# A nanobody against a nucleotidyltransferase domain, mutation by mutation

The starting design was a nanobody whose three CDR loops sat along a helical stretch of its target, a polymerase beta nucleotidyltransferase domain-containing protein from the Patescibacteria group. All structures and binding outcomes here were predicted, not measured.

Target sequence: MANNKLYDQIKTIFKKEPEILTAYVIGSTVTKKTTAESDFDLVVVVRNKRIMDSNKVYELVKHLNFPKDLDLSTVDKTSSPIFLFQIITKGELIYEKSRRDKNNFEAFTIHNYYDTAYIRNTYNKFLKDKLAPYAN

Starting nanobody: QVQLVQSGGGLVQAGGSLRLSCAASVRDDDLILMGWYRQAPGKQRELVADIAADGNARYADSGKGRFTISRDNAKNTVYLQMNRLKPEDTAVYYCHAVRSGRGLSEAWGQGTQVTVSS

The two are predicted to dock like this:
């Protein structure tokens, strides 16, 4: 109930921004935080984070009443393939500029995740043999 | 939920061509990827090609330059044009789709045999 007003406010703000494509709320399994319930973890997907960076996104939303401390991340197609994949598989979508934009981002993320899987699997095997495990 | 119905395939001589088709049973905007995998006897299923709703396509190296994937979004149908076929292309070809709603789900077609004789 309380989140409906916040999500509507975010949607209203973000729809005015051509650079903002989607936004997700993520939980502790993605953030790897020890006190996972202490933050409101918002991930904002932009076309180009050199143009729409985290500071600019923060300025857009800083006046809103978040139920917890805001932890804001801004990502684009150059961000970590693993993190992007976790966002789309485990995150709650709260904003999309269009269905096409959401679908294009998610399709790209799946392609990028699997296109880089060989590199990750080789690296993870090396770490397991020598050092601490690397998460896939 | 999503049913994928394949058509095409069969027996062809080396150097020949085939066109595979795959139609999805649903008509919605959430089919974010459609494509083709293949599996030869004793081998693991491998990607052949896939294509996003915006037309962005990816190809495995084995068919690059010989295979073309295309998509008709109005019909939720994907096509694979396979030219200059080789005996090593012999496999069962499976249509694959990824649907995005409240999370990701996938569907597979029934498979169609492609046999390339020398």
């Amino acid at each position: 109930m309380a989140n409906n007003k916040l999500y509507d406010q975010i949607k209203t703000i973000f729809k005015k921004e051509p650079e903002i494509l989607t936004a997700y709320v993520i939980g502790s399994t993605v953030t790897k935080k020890t006190t996972a319930e202490s933050d409101f973890d918002l991930v904002v997907v932009v076309r180009n984070k050199r143009i729409m960076d985290s500071n600019k996104v923060y300025e857009l939303v800083k006046h809103l009443n978040f139920p917890k401390d805001l932890d804001l991340s801004t990502v684009d197609k150059t961000s970590s393939p693993i993190f992007l994949f976790q966002i789309i598989t485990k995150g709650e979508l709260i904003y999309e500029k269009s269905r096409r934009d959401k679908n294009n981002f998610e399709a790209f993320t799946i392609h990028n995740y699997y296109d880089t899987a060989y590199i990750r699997n080789t690296y993870n095997k090396f770490l397991k043999d020598k050092l601490a495990p690397y998460a896939n | 939920q999503v049913q994928l119905v394949q058509s095409g395939g069969g027996l062809v001589q080396a150097g020949g061509s085939l066109r595979l088709s795959c139609a999805a049973s649903v008509r919605d905007d959430d089919l974010i990827l459609m494509g083709w995998y293949r599996q030869a006897p004793g081998k693991q299923r491998e990607l052949v090609a896939d294509i996003a709703a915006d037309g962005n396509a990816r190809y495995a190296d084995s068919g690059k330059g010989r295979f073309t994937i295309s998509r008709d979004n109005a019909k939720n149908t994907v096509y694979l044009q396979m030219n200059r076929l080789k005996p090593e292309d012999t496999a069962v070809y499976y249509c694959h789709a990824v649907r995005s709603g409240r999370g990701l789900s996938e569907a597979w077609g029934q498979g169609t045999q492609v046999t390339v004789s020398s």

Numbering runs sequentially along each chain, with no antibody scheme. CDR1 lay against the target's helical face from R99 to H111, CDR2 met H111 and D115, and CDR3 reached from K102 and E106 across to I88 and T89. Each variant was built on and compared with the template, the best design up to that point.

## CDR1 and CDR2 beside the target's A107

A52L changed a CDR2 alanine that just brushed the target's A107. The mutation was predicted to make the nanobody bind worse, and no reliable pose emerged. Leucine may need more room than this spot offers.

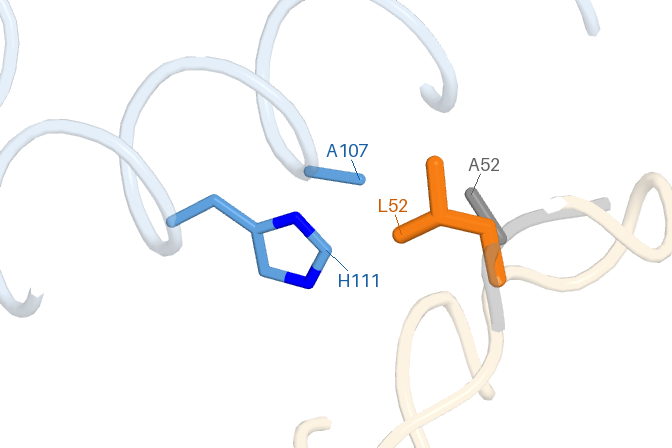
A52L near the target's A107 and H111, with the old side chain in gray, the new one in orange and target residues in blue. Each close-up shows one of several predicted models, with close polar atoms joined by dashes; some don't hold up in repeat predictions, and the text doesn't count them.

I32F+A52N changed the same alanine along with CDR1's I32, which rested on the target's N103 and E106. The computed consequence for complex formation was a large loss, again without a dependable pose. Both residues grew, so crowding is plausible, but the pair cannot show which was responsible.

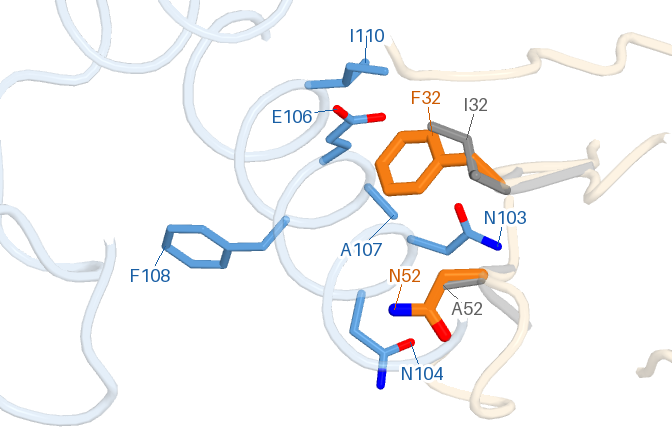
I32F+A52N laid onto the template's pose, near the target's N103, E106 and A107.

I32Y replaced only that isoleucine over the target's N103 and E106. With it in place, predicted binding was far weaker than the template's, and the nanobody found no convincing placement. An aromatic ring probably fits poorly so close to the helix.

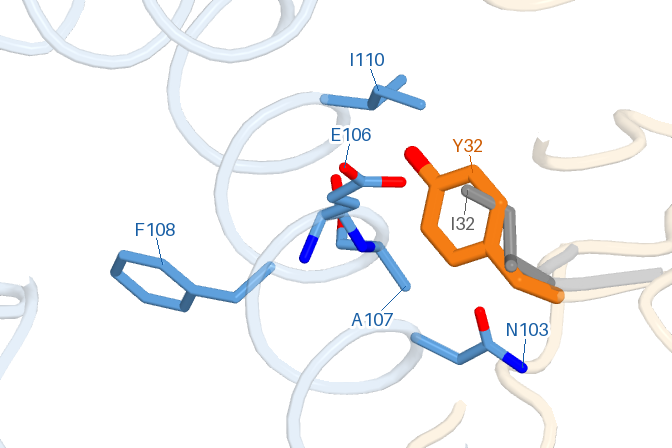
I32Y laid onto the template's pose, near the target's N103, E106 and A107.

## CDR3 and the edge of CDR1

V98I lengthened a CDR3 valine that barely reached the target's I110. With this mutation, the nanobody gripped better in the model. The isoleucine packed against I110, its extra carbon apparently closing a gap between hydrophobic side chains. This variant became the template.

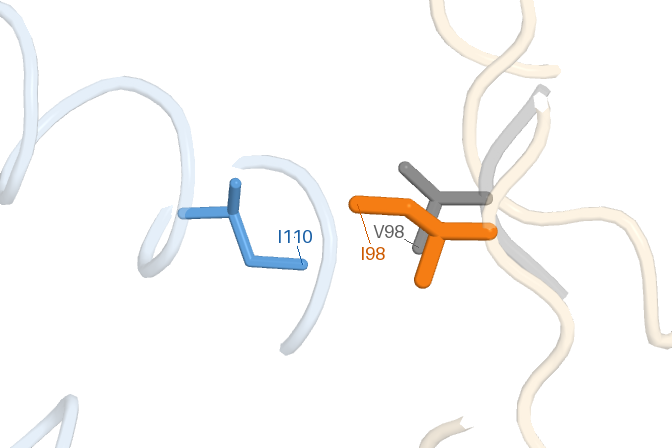
V98I beside the target's I110.

D29E extended a CDR1 aspartate whose backbone hydrogen-bonded to the target's N103. It was predicted to make no real difference to binding. The glutamate kept that bond, leaned on the target's R99 and formed a salt bridge with it, while the binder's D54 lost touch with the target's N104. The changes may have offset each other, and exposed salt bridges often add little.

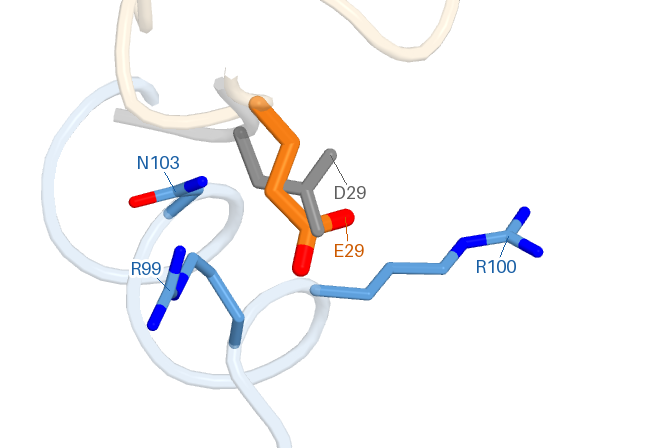
D29E with the template laid onto the new pose, near the target's R99, R100 and N103.

I98Q put a polar side chain in place of the isoleucine packed on the target's I110. The predicted result for the complex was a loss. Glutamine still lay against I110, now joined by the binder's I32 and L104. The binder's G103 gained a backbone hydrogen bond with the target's T89, while S100 lost its backbone bond to the target's K102. An amide is probably a poorer partner for I110 than a hydrocarbon, whatever forms nearby.

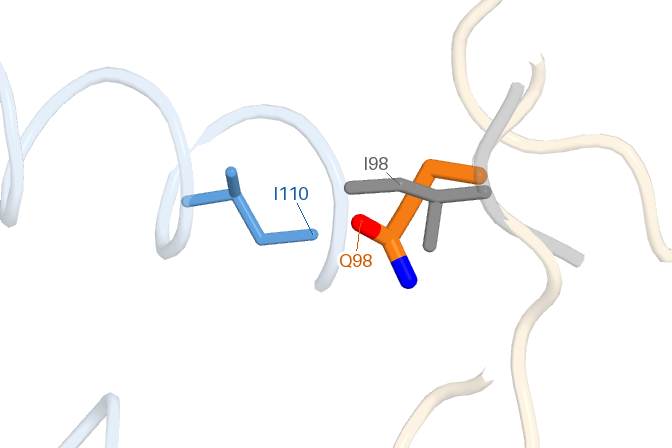
I98Q beside the target's I110.

L104S shortened the CDR3 leucine that sat on the target's I88. Modelled binding was far weaker than for the template, with no trustworthy pose. The leucine likely serves as a hydrophobic anchor that a small, polar serine cannot replace.

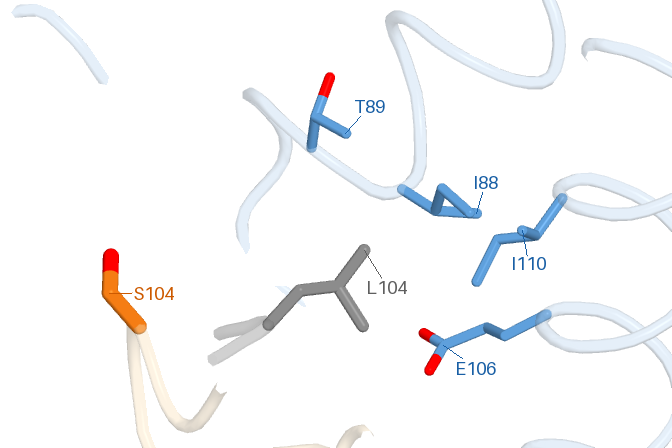
L104S laid onto the template's pose, near the target's I88, T89 and I110.

## Along the helix from R99 to H111

N56S altered a CDR2 asparagine that only grazed the target's H111. The nanobody's predicted grip was about the same. Serine also grazed H111, suggesting that little rests on this position.

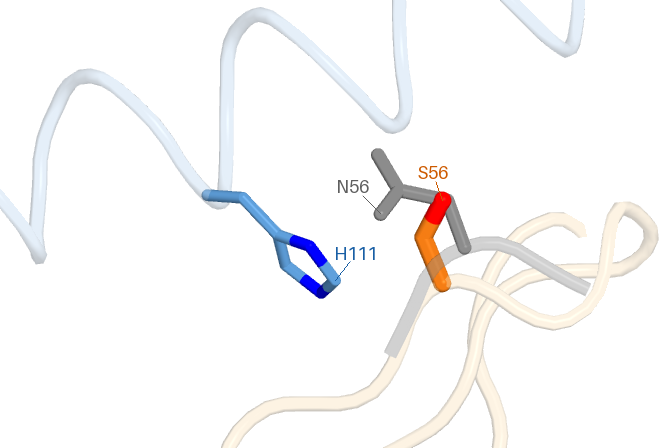
N56S near the target's H111.

S100G removed a CDR3 side chain that hydrogen-bonded to the target's K102 and E106, at a position whose backbone also bonded to K102. The variant was predicted to bind much as the template did. Glycine hardly met either residue, but the binder's D29 gained a salt bridge with the target's R99, and L104 settled against the target's I110. The serine's bonds seem dispensable, or at least easily compensated.

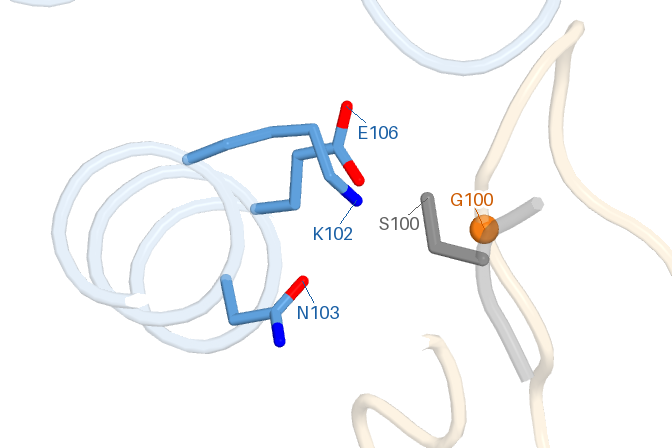
S100G near the target's K102, N103 and E106.

D30N+I32V changed two CDR1 residues: the aspartate salt-bridged to the target's R99, and the isoleucine on its N103 and E106. Computed complex formation showed no real difference. The pose shifted, with N30 hydrogen-bonding to the target's R99 and V32 resting on its E106 and A107. The binder's D29 and L104 gained packing on the target's R99 and I110, respectively, and S100 lost its backbone bond to the target's K102. The interface appears able to resettle around these conservative changes, though neither was tested alone.

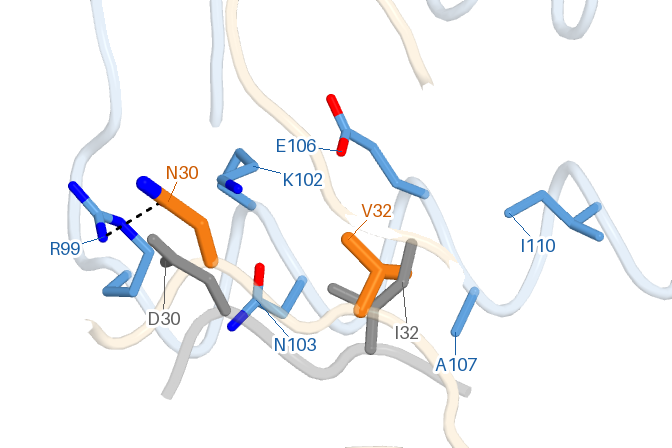
D30N+I32V near the target's R99, N103, E106 and A107.

N56K put a positive charge on the asparagine at the margin of the target's H111. With lysine there, predicted binding stayed level with the template's. It made only glancing contact too, consistent with a position largely open to solvent.

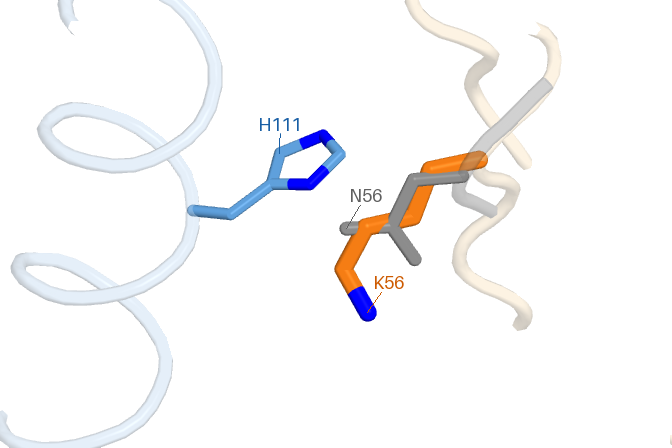
N56K near the target's H111.

S100Y enlarged the serine bonded to the target's K102 and E106. The modelled grip was far worse, and no credible pose was found. Since glycine was tolerated, the ring's bulk is a likelier cause than the missing serine bonds.

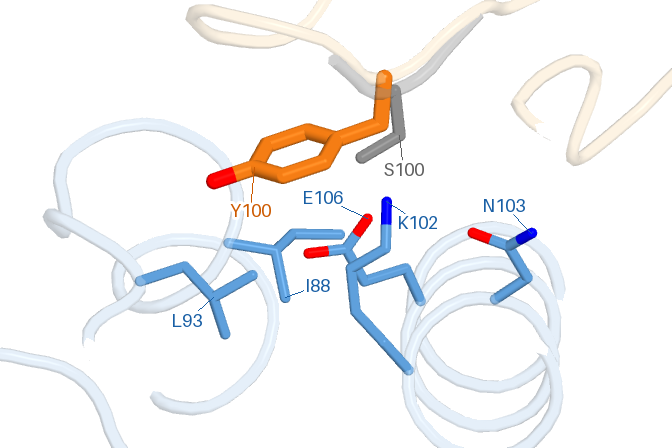
S100Y laid onto the template's pose, near the target's K102, N103 and E106.

## CDR2 and the tip of CDR3

R58S trimmed a CDR2 arginine that packed on and hydrogen-bonded to the target's H111 and formed a salt bridge with its D115. This was predicted to make the nanobody bind worse. Serine kept some packing on H111 but neither polar contact, and is probably too short to engage much of this end of the helix.

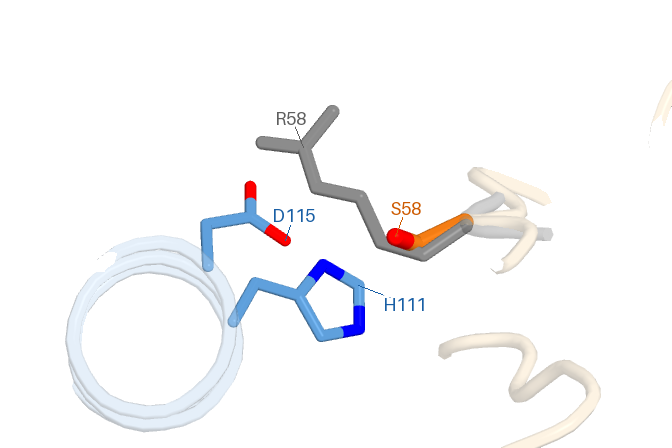
R58S near the target's H111 and D115.

A52Y placed an aromatic ring where alanine skimmed the target's A107. The predicted effect on the complex was a large loss, with no settled pose. Every larger residue tried here belonged to a poorer variant, which suggests a tight space.

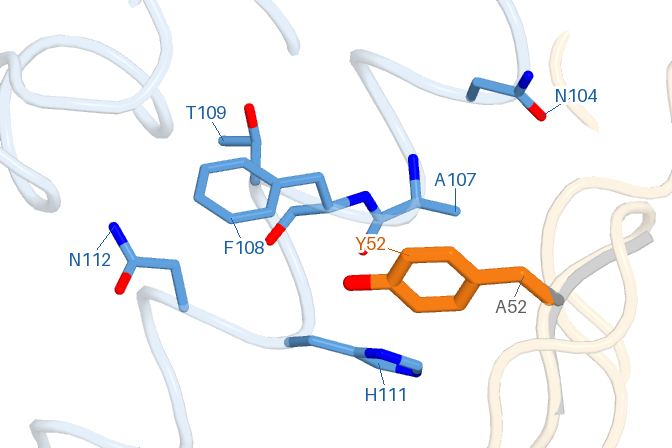
A52Y laid onto the template's pose, near the target's N104, A107, F108 and H111.

A53E changed the neighboring alanine, which had no consistent contact with the target. With it in place, predicted binding was stronger than the template's. The glutamate hydrogen-bonded to the target's N103, although the binder's D54 lost its packing on the target's N104. A long acidic side chain seems to suit this polar area near the target's positive R99. This variant became the template.

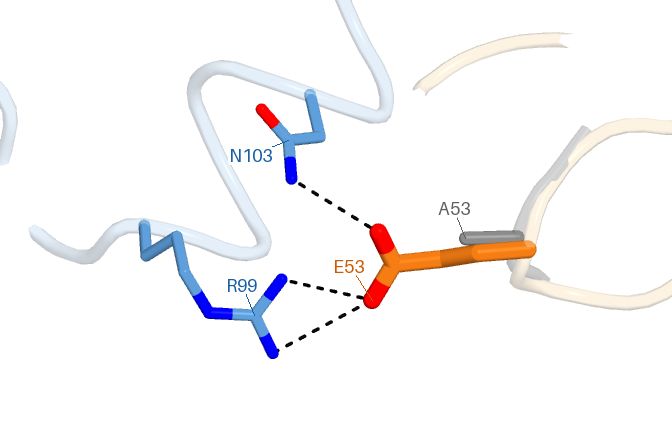
A53E near the target's R99 and N103.

R58Y+G103R replaced the arginine on the target's H111 and D115, together with a CDR3 glycine that made no lasting contact. With both, the nanobody gripped better in the model. Y58 gave up the salt bridge but packed on the target's H111 and Y114, and the binder's D50 gained packing and a hydrogen bond with Y114. The binder's R103 hydrogen-bonded to the backbone of the target's K90, its R102 came to rest on the target's E92, and S100 lost its backbone bond to the target's K102. Broader contact at both ends of the site may explain the gain, but neither mutation can be credited alone. Both were kept.

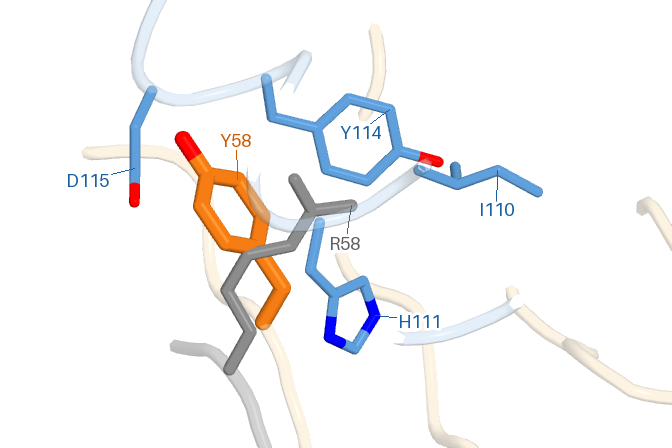
R58Y near the target's I110, H111, Y114 and D115.

## The whole interface

The best design carried A53E+R58Y+V98I+G103R. It had a confidently modelled interface and was predicted to bind far better than the starting nanobody.

Final nanobody: QVQLVQSGGGLVQAGGSLRLSCAASVRDDDLILMGWYRQAPGKQRELVADIAEDGNAYYADSGKGRFTISRDNAKNTVYLQMNRLKPEDTAVYYCHAIRSGRRLSEAWGQGTQVTVSS

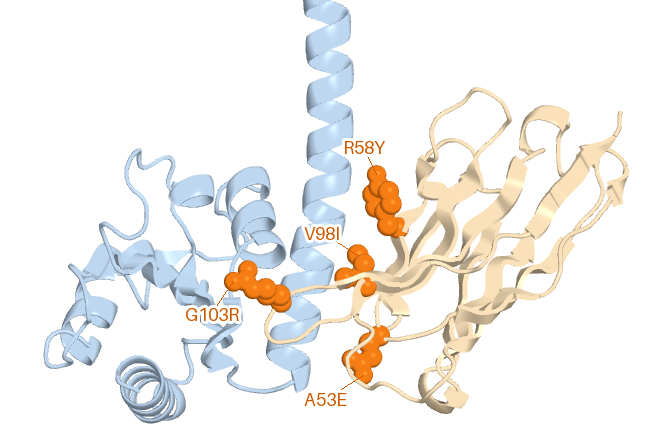
The final complex, with the target in pale blue, the binder in pale orange and side chains that differ from the start as orange spheres.

The predictions favor a hydrophobic center: isoleucine at binder position 98 against the target's I110, and leucine at 104 on its I88 and T89. Alongside them, the binder's I32 lay on the target's N103 and E106, and the untested L33 covered its A107, I110 and H111.

Around that center, they favor long side chains that reach a partner. In the final model, the binder's E53 bonded to the target's N103 and formed a salt bridge with its R99. Tyrosine at 58, on the target's H111 and Y114, and arginine at 103, at its K90 backbone, were favored as a pair. Binder positions 29 and 56 tolerated the substitutions tried.

The predictions argue against anything larger than alanine at binder position 52, aromatic rings at 32 or 100, polar replacements at 98 or 104, and a short side chain at 58.